An acyl carrier protein poses an awkward chemical problem: greasy side chains that favor burial lie beside charged and polar ones that favor water, and a binder has to accommodate both. Here the target was an acyl carrier protein from Bacteroidales, and its partner was a helical minibinder of 85 residues. All structures and binding changes below were predicted by a computer model, not observed in an experiment.

The target: MTREDIIAKVNSLLAEEFEIEESEFAPDANLKDTLQLDSINLVDLIALVQFNYKVTIPVEDLKKIQTFDNLYDYIFEHQAA

The starting binder: SDDKIINQIAEIIGEMIEIVVEAAKDKDESEAEAIDKIKEKLSKIEDLIDQLEDEELKDEFRDLLLEIIPIFLKVAFEIFKEKNQ

A model of the two together, with the target as the first chain:
């Protein structure tokens, strides 16, 4: 998938799952603050990425994913496994 | 008491492990269904953490959950990968 396809699909899935408007997903916005991540929502995020892109995010890489751009880049770089 | 709450949290973590084990045996259960059950158990754990009186203990358990969830899910995904082969 192209990076643009990843952005569109991820934002659509996150908006539906977290009941947040896609307009709030600025590329430089903080992921944890925007999604109001807790342990439950973290499960949703990890499962969403695994199920849709076959990418498993380990804990050490998750700590580095702070913005929506970081998430898109991670998926794009790892989807071709 | 906080000790009672901690014991309840430990029991629910055991239930989460059982969910994964039973899903590995159930040919018809999807990965998504097992994940939904895990989320229900996490919701109960978060409710229990919120009931703790010791604020430092609350923060420690919240941090612990955030660190172990990716590890737990990685193991679960590997089990489902093997089930579907």
């Amino acid at each position: 998938m192209t990076r643009e396809d990843i952005i569109a699909k991820v934002n659509s899935l996150l908006a539906e799952e977290f009941e947040i408007e896609e307009s709030e997903f600025a590329p430089d916005a903080n992921l944890k603050d925007t999604l109001q991540l807790d342990s439950i929502n973290l499960v949703d995020l990890i499962a969403l990425v695994q199920f849709n892109y076959k990418v498993t995010i380990p804990v050490e890489d998750l700590k580095k994913i702070q913005t929506f751009d970081n998430l898109y880049d991670y998926i794009f770089e790892h989807q071709a496994a | 008491s906080d000790d009672k709450i901690i014991n309840q949290i430990a029991e629910i973590i055991g239930e989460m492990i059982e969910i994964v084990v039973e899903a590995a045996k159930d040919k018809d259960e999807s990965e998504a269904e097992a994940i939904d059950k895990i989320k229900e158990k996490l919701s109960k754990i978060e409710d229990l953490i919120d009931q703790l009186e010791d604020e430092e203990l609350k923060d420690e358990f919240r941090d612990l959950l955030l660190e172990i969830i990716p590890i737990f899910l990685k193991v679960a995904f590997e089990i489902f990968k093997e089930k579907n082969q």

The binder met the target with its second and third helices. Each candidate was made from, and compared with, the parent sequence, meaning the best design up to that point.

The first candidate, L42D+E46R, was a large predicted regression. In the binder's second helix, L42 had rested against target V43, and E46 had hydrogen-bonded to target S39. After the swaps, the model could not place the binder reliably. Burying an aspartate or losing the glutamate's hydrogen bonds could each have been costly, but the two effects could not be separated.

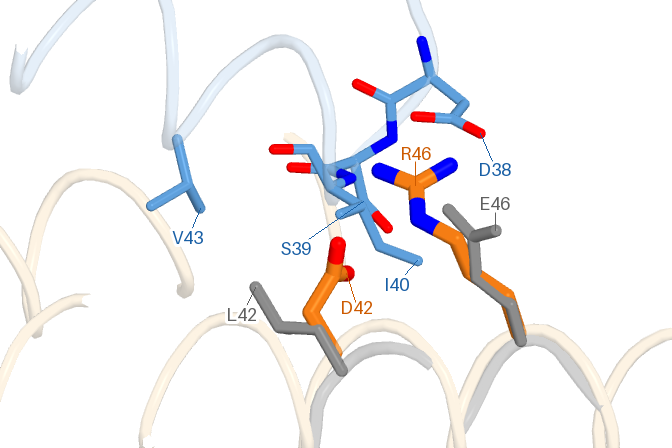
L42D+E46R laid onto the parent's pose near target D38, S39, I40 and V43, with old side chains in gray, new ones in orange and target residues in blue. Throughout, dashed lines are the polar contacts of just the one model drawn; the discussion ignores those that don't recur across predictions.

With L73F, the complex seemed more loosely bound in the model. Binder L73, in the third helix, had nestled against target V43 and I46, whereas the phenylalanine version had no dependable pose. Both side chains are hydrophobic, so the trouble was probably the size and stiffness of the ring.

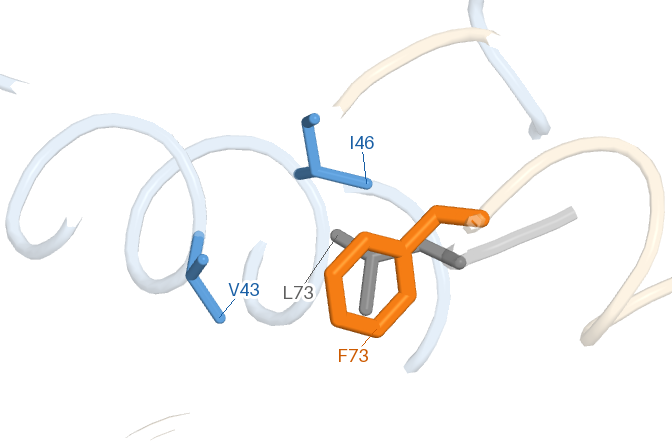
L73F beside target V43 and I46.

Next came S43R+I69V, and the computed outcome was a large improvement. Binder S43 had only grazed target I40, but the longer arginine lay against it. In the third helix, V69 kept the isoleucine's contacts with target S39 and L42 and added V43, while binder L42 also reached S39. More reach at one position and less bulk at the other may have let the helices settle closer, though neither swap could claim the gain alone. Both entered the parent sequence.

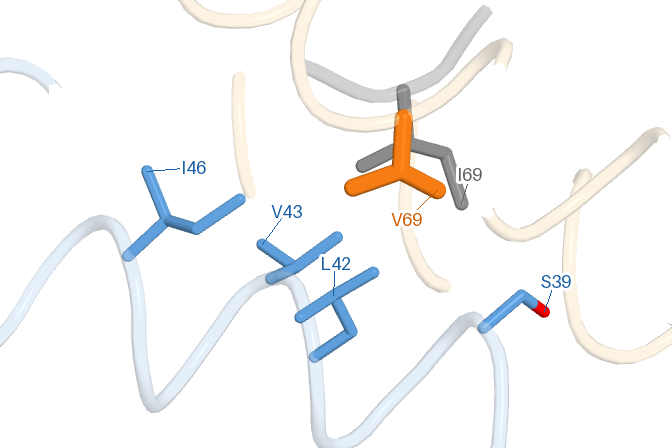
I69V among target S39, L42, V43 and I46.

L66W was predicted to enhance affinity. The leucine, in the binder's third helix, had touched only D38 in a target loop. Tryptophan kept that contact and spread onto target K32, L37 and L42. Its broad ring likely suited a patch where it could cover both leucines and the hydrocarbon stretch of a lysine. The swap was carried forward.

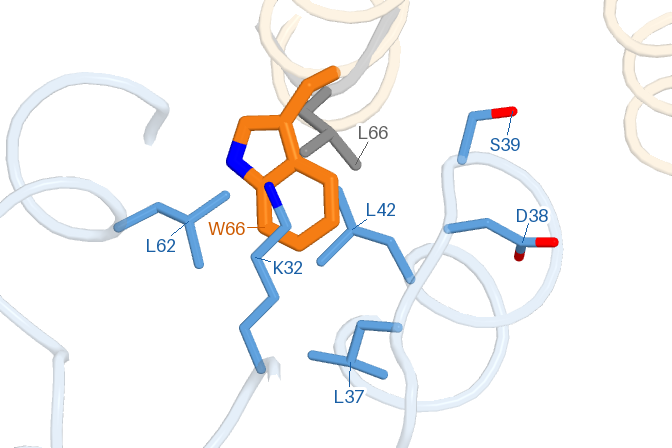
L66W with target K32, L37, D38, S39, L42 and L62.

The P70F variant's modelled engagement with the target faded sharply. Binder P70 had sat against target I46 and V59, but phenylalanine met the T56, I57 and P58 loop instead, and the whole binder shifted. Binder W66 picked up target S39 and V59 while losing K32 and L37. The ring apparently could not fit where the compact proline had, and the swap was dropped.

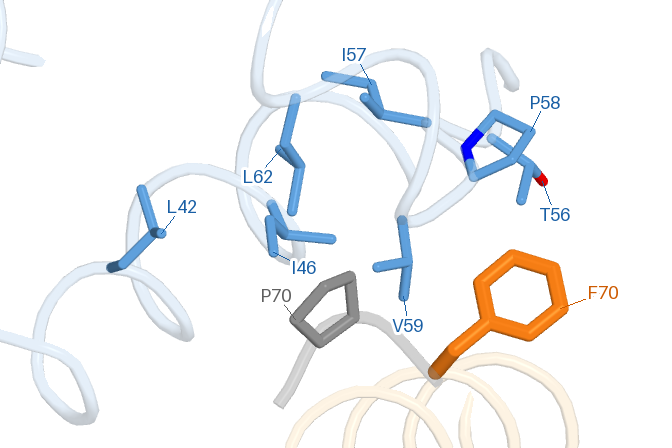
P70F amid target L42, I46, T56, I57, P58, V59 and L62.

Predicted binding deteriorated after E67Y+V69I. Binder E67 had touched target V59 and formed a salt bridge with K63. Tyrosine touched both but had no charge to pair with the lysine. Meanwhile, the restored isoleucine at binder position 69 held on to target S39 but lost L42 and V43. Either loss could have mattered, and the parent sequence stood.

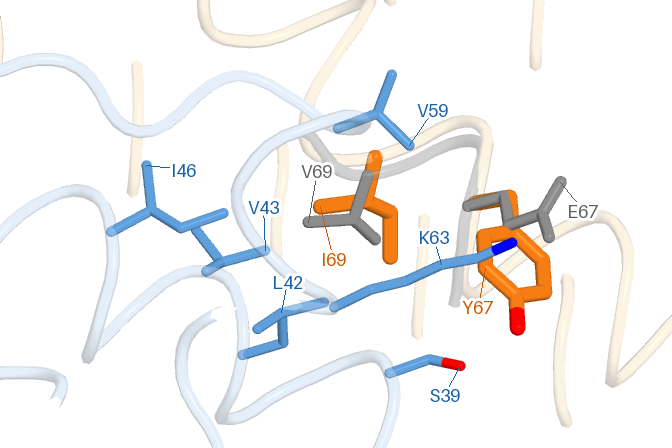
E67Y+V69I with target S39, L42, V43, I46, V59 and K63.

K74Y brought essentially no predicted change. The lysine, in the binder's third helix, had leaned on target T56, and tyrosine extended along that loop to I57 and P58. Elsewhere contacts came and went, with binder K39 and L42 both losing target I40. Those losses may have offset the extra coverage, and the swap was not kept.

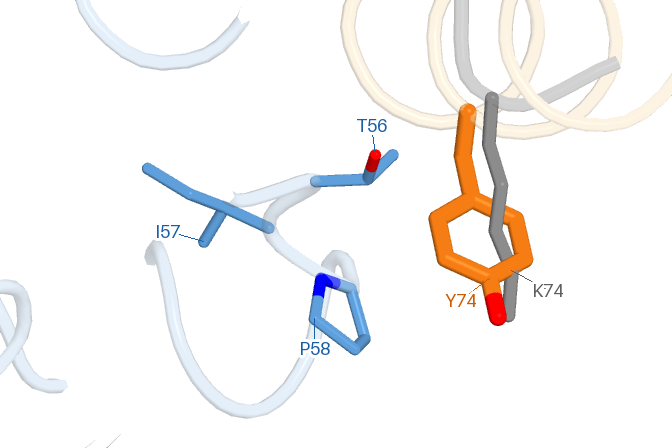
K74Y along target T56, I57 and P58.

With L65A, the modelled complex seemed more tightly bound. The leucine, in the binder's third helix, had pressed on target S39, which alanine scarcely reached. Other contacts disappeared too, including the salt bridge from binder E67 to target K63, so the contacts did not explain the gain. Perhaps a large greasy group was a poor neighbor for the serine. A65 joined the parent sequence.

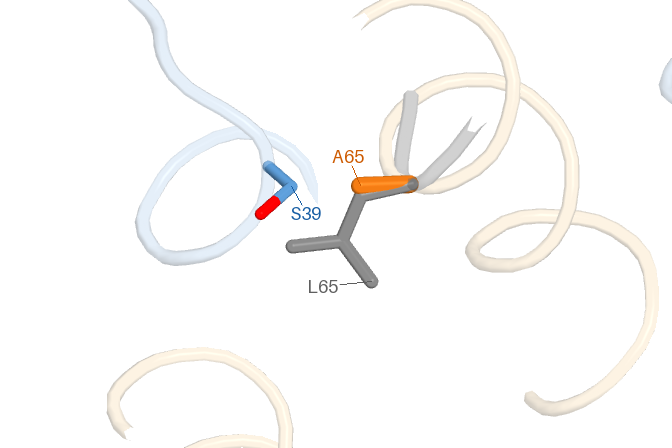
L65A next to target S39.

Another candidate carried E46H, and the computed result was a decline. Like the glutamate before it, histidine hydrogen-bonded to target S39 and touched I40, although neighboring binder L42 lost its contact with S39. That small difference was not much of an explanation. A flexible, negatively charged carboxylate may simply have been the better partner for the serine, and E46 stayed.

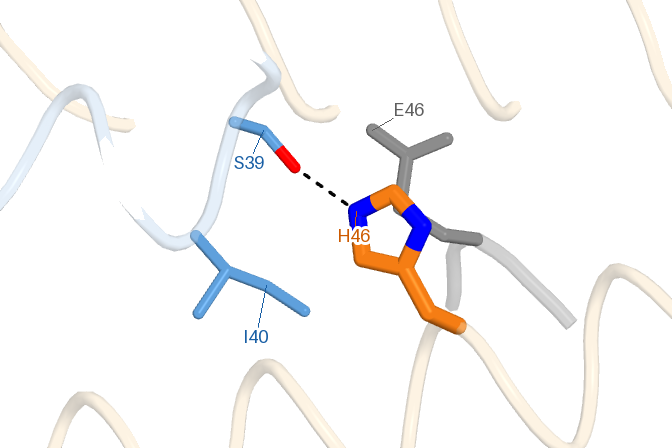
E46H facing target S39 and I40.

R43K+P70R was predicted to reduce affinity greatly. Binder R43 had lain against target I40, and P70 was by now surrounded by target I46, P58, V59 and L62. The variant gave no trustworthy arrangement of the two proteins. Lysine for arginine preserved the charge, so a long charged chain in the proline's hydrophobic niche looked the likelier culprit, though this pair alone could not show it.

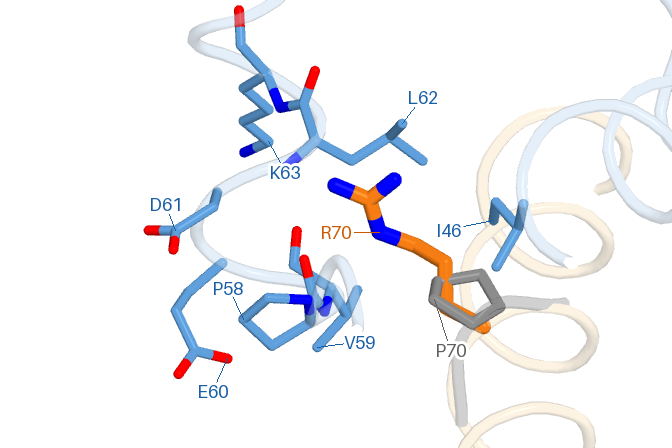
P70R laid onto the parent's pose, with target I46, P58, V59, E60, D61, L62 and K63.

The A32R variant's predicted engagement remained about steady. The alanine, in the binder's second helix, had made no lasting contact with the target. Arginine just brushed target F51, and binder I35 regained contact with the same ring. At the rim of the interface the new charge could probably stay in water, costing and earning little. The parent sequence was unchanged.

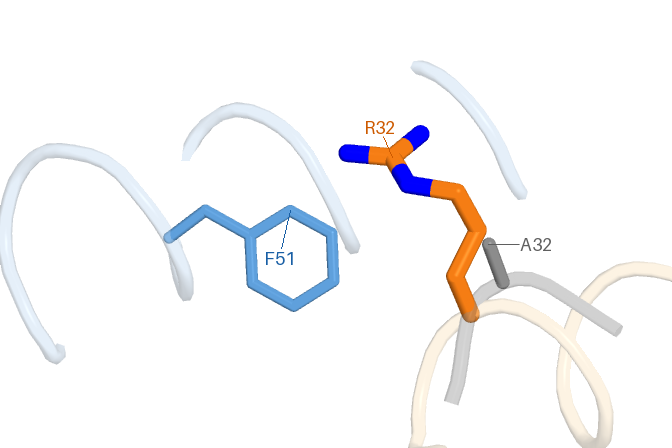
A32R near target F51.

Computed binding deteriorated steeply after P70R on its own. Once again the proline's fit against target I46, P58, V59 and L62 gave way to an uncertain pose, so this swap was damaging enough without R43K. Taken with P70F, it suggested that the niche had little room for a large side chain, whether greasy or charged.

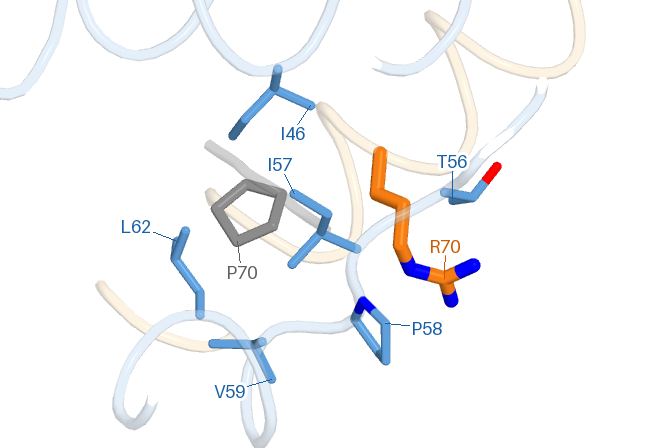
P70R with target I46, T56, I57, P58, V59 and L62.

I35K was a predicted step back from the parent sequence. The isoleucine, in the binder's second helix, had hardly touched target V43, while lysine lay against it and formed a salt bridge with D44. On the third helix, however, binder I71 lost target V59 and F77 lost I46. The new ion pair may have come at the expense of hydrophobic packing across the site, and it was left behind.

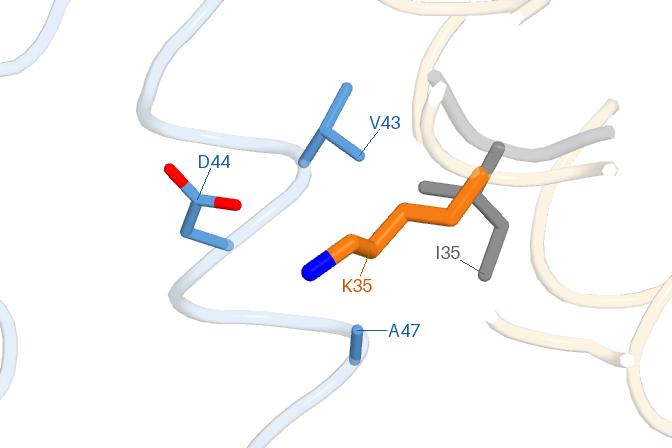
I35K beside target V43, D44 and A47.

With L42I, the complex seemed more tightly bound in the prediction. The binder's leucine had touched target S39, and isoleucine reached I40 as well. Binder E46 also gained packing against S39, and W66 gained a backbone hydrogen bond with that serine. Moving the branch closer to the main chain seems to have refined the fit while keeping the position hydrophobic. I42 was carried forward.

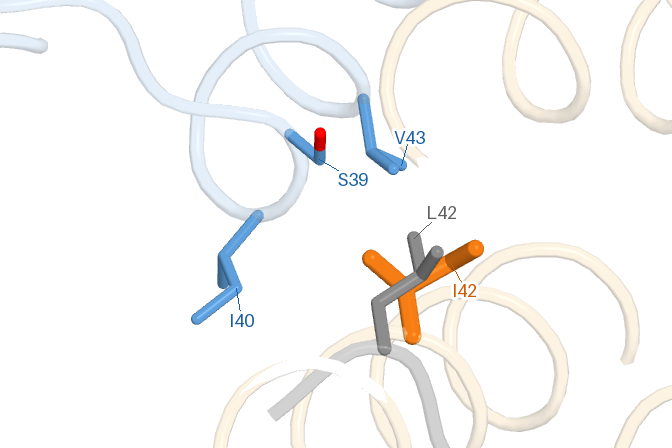
L42I against target S39, I40 and V43.

F77E was then tried, and the modelled outcome was a large decline. Binder F77, farther along the third helix, had covered target I46, Q50 and T56. Glutamate kept the polar pair and even hydrogen-bonded to T56, but it let go of I46. A hydrogen bond was probably poor compensation for uncovering the isoleucine and bringing a negative charge toward an acidic protein. The phenylalanine stayed.

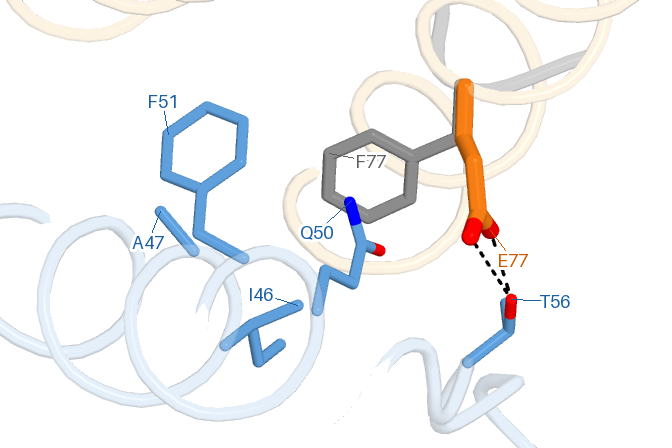
F77E with target I46, A47, Q50, F51 and T56.

W66N+L73I was predicted to weaken affinity severely. Binder W66 had spanned target K32, L37, D38, L42 and L62, while L73 had rested on V43 and I46. With both replaced, the model found no convincing pose. A small polar asparagine could hardly cover the tryptophan's patch, but isoleucine may also have fitted badly, so the blame could not be assigned. Neither swap was kept.

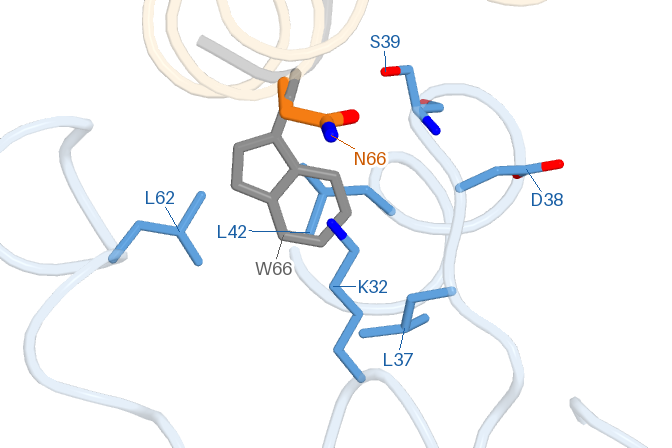
W66N laid onto the parent's pose, with target K32, L37, D38, S39, L42 and L62.

The best design overall was therefore the starting binder with L42I+S43R+L65A+L66W+I69V. It was predicted to bind far better than the start, and the model was confident of its interface.

Its sequence: SDDKIINQIAEIIGEMIEIVVEAAKDKDESEAEAIDKIKEKIRKIEDLIDQLEDEELKDEFRDLAWEIVPIFLKVAFEIFKEKNQ

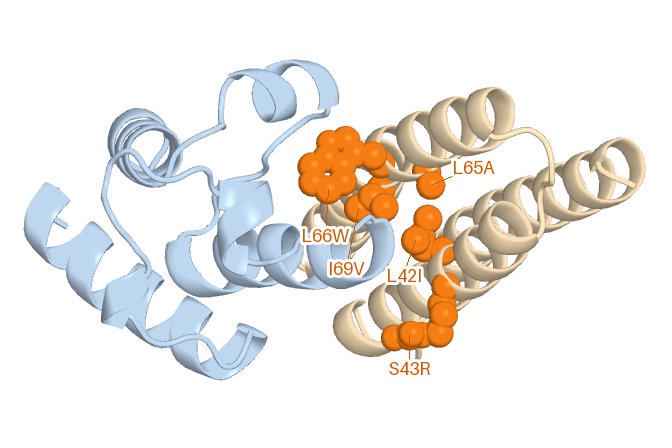
The whole final complex, with the target in pale blue, the binder in pale orange and the side chains that differ from the start as orange spheres.

The predictions favored a binder whose third helix laid well-sized hydrophobic groups across the target. That meant a broad tryptophan at binder position 66 for the patch around target K32, L37, L42 and L62, and a compact proline at 70 among target I46, P58, V59 and L62. Leucine at 73 covered target V43 and I46, and phenylalanine at 77 covered I46 and its polar neighbors.

Around target S39 and I40, the model preferred isoleucine at binder position 42, a hydrogen-bonding glutamate at 46 and a small alanine at 65. Arginine at 43 and valine at 69 were supported as a pair. Binder K39 supplied a salt bridge to target D44 but was never varied, while positions 32 and 74 each tolerated the swap tried there.

The things to avoid, by these predictions, were large side chains at binder position 70, an aromatic ring at 73, and charges at 35 or 77 that won a polar bond while hydrophobic packing slipped. Extra contacts alone were a poor guide, and the favored designs matched each side chain's size and shape to the space this target offered.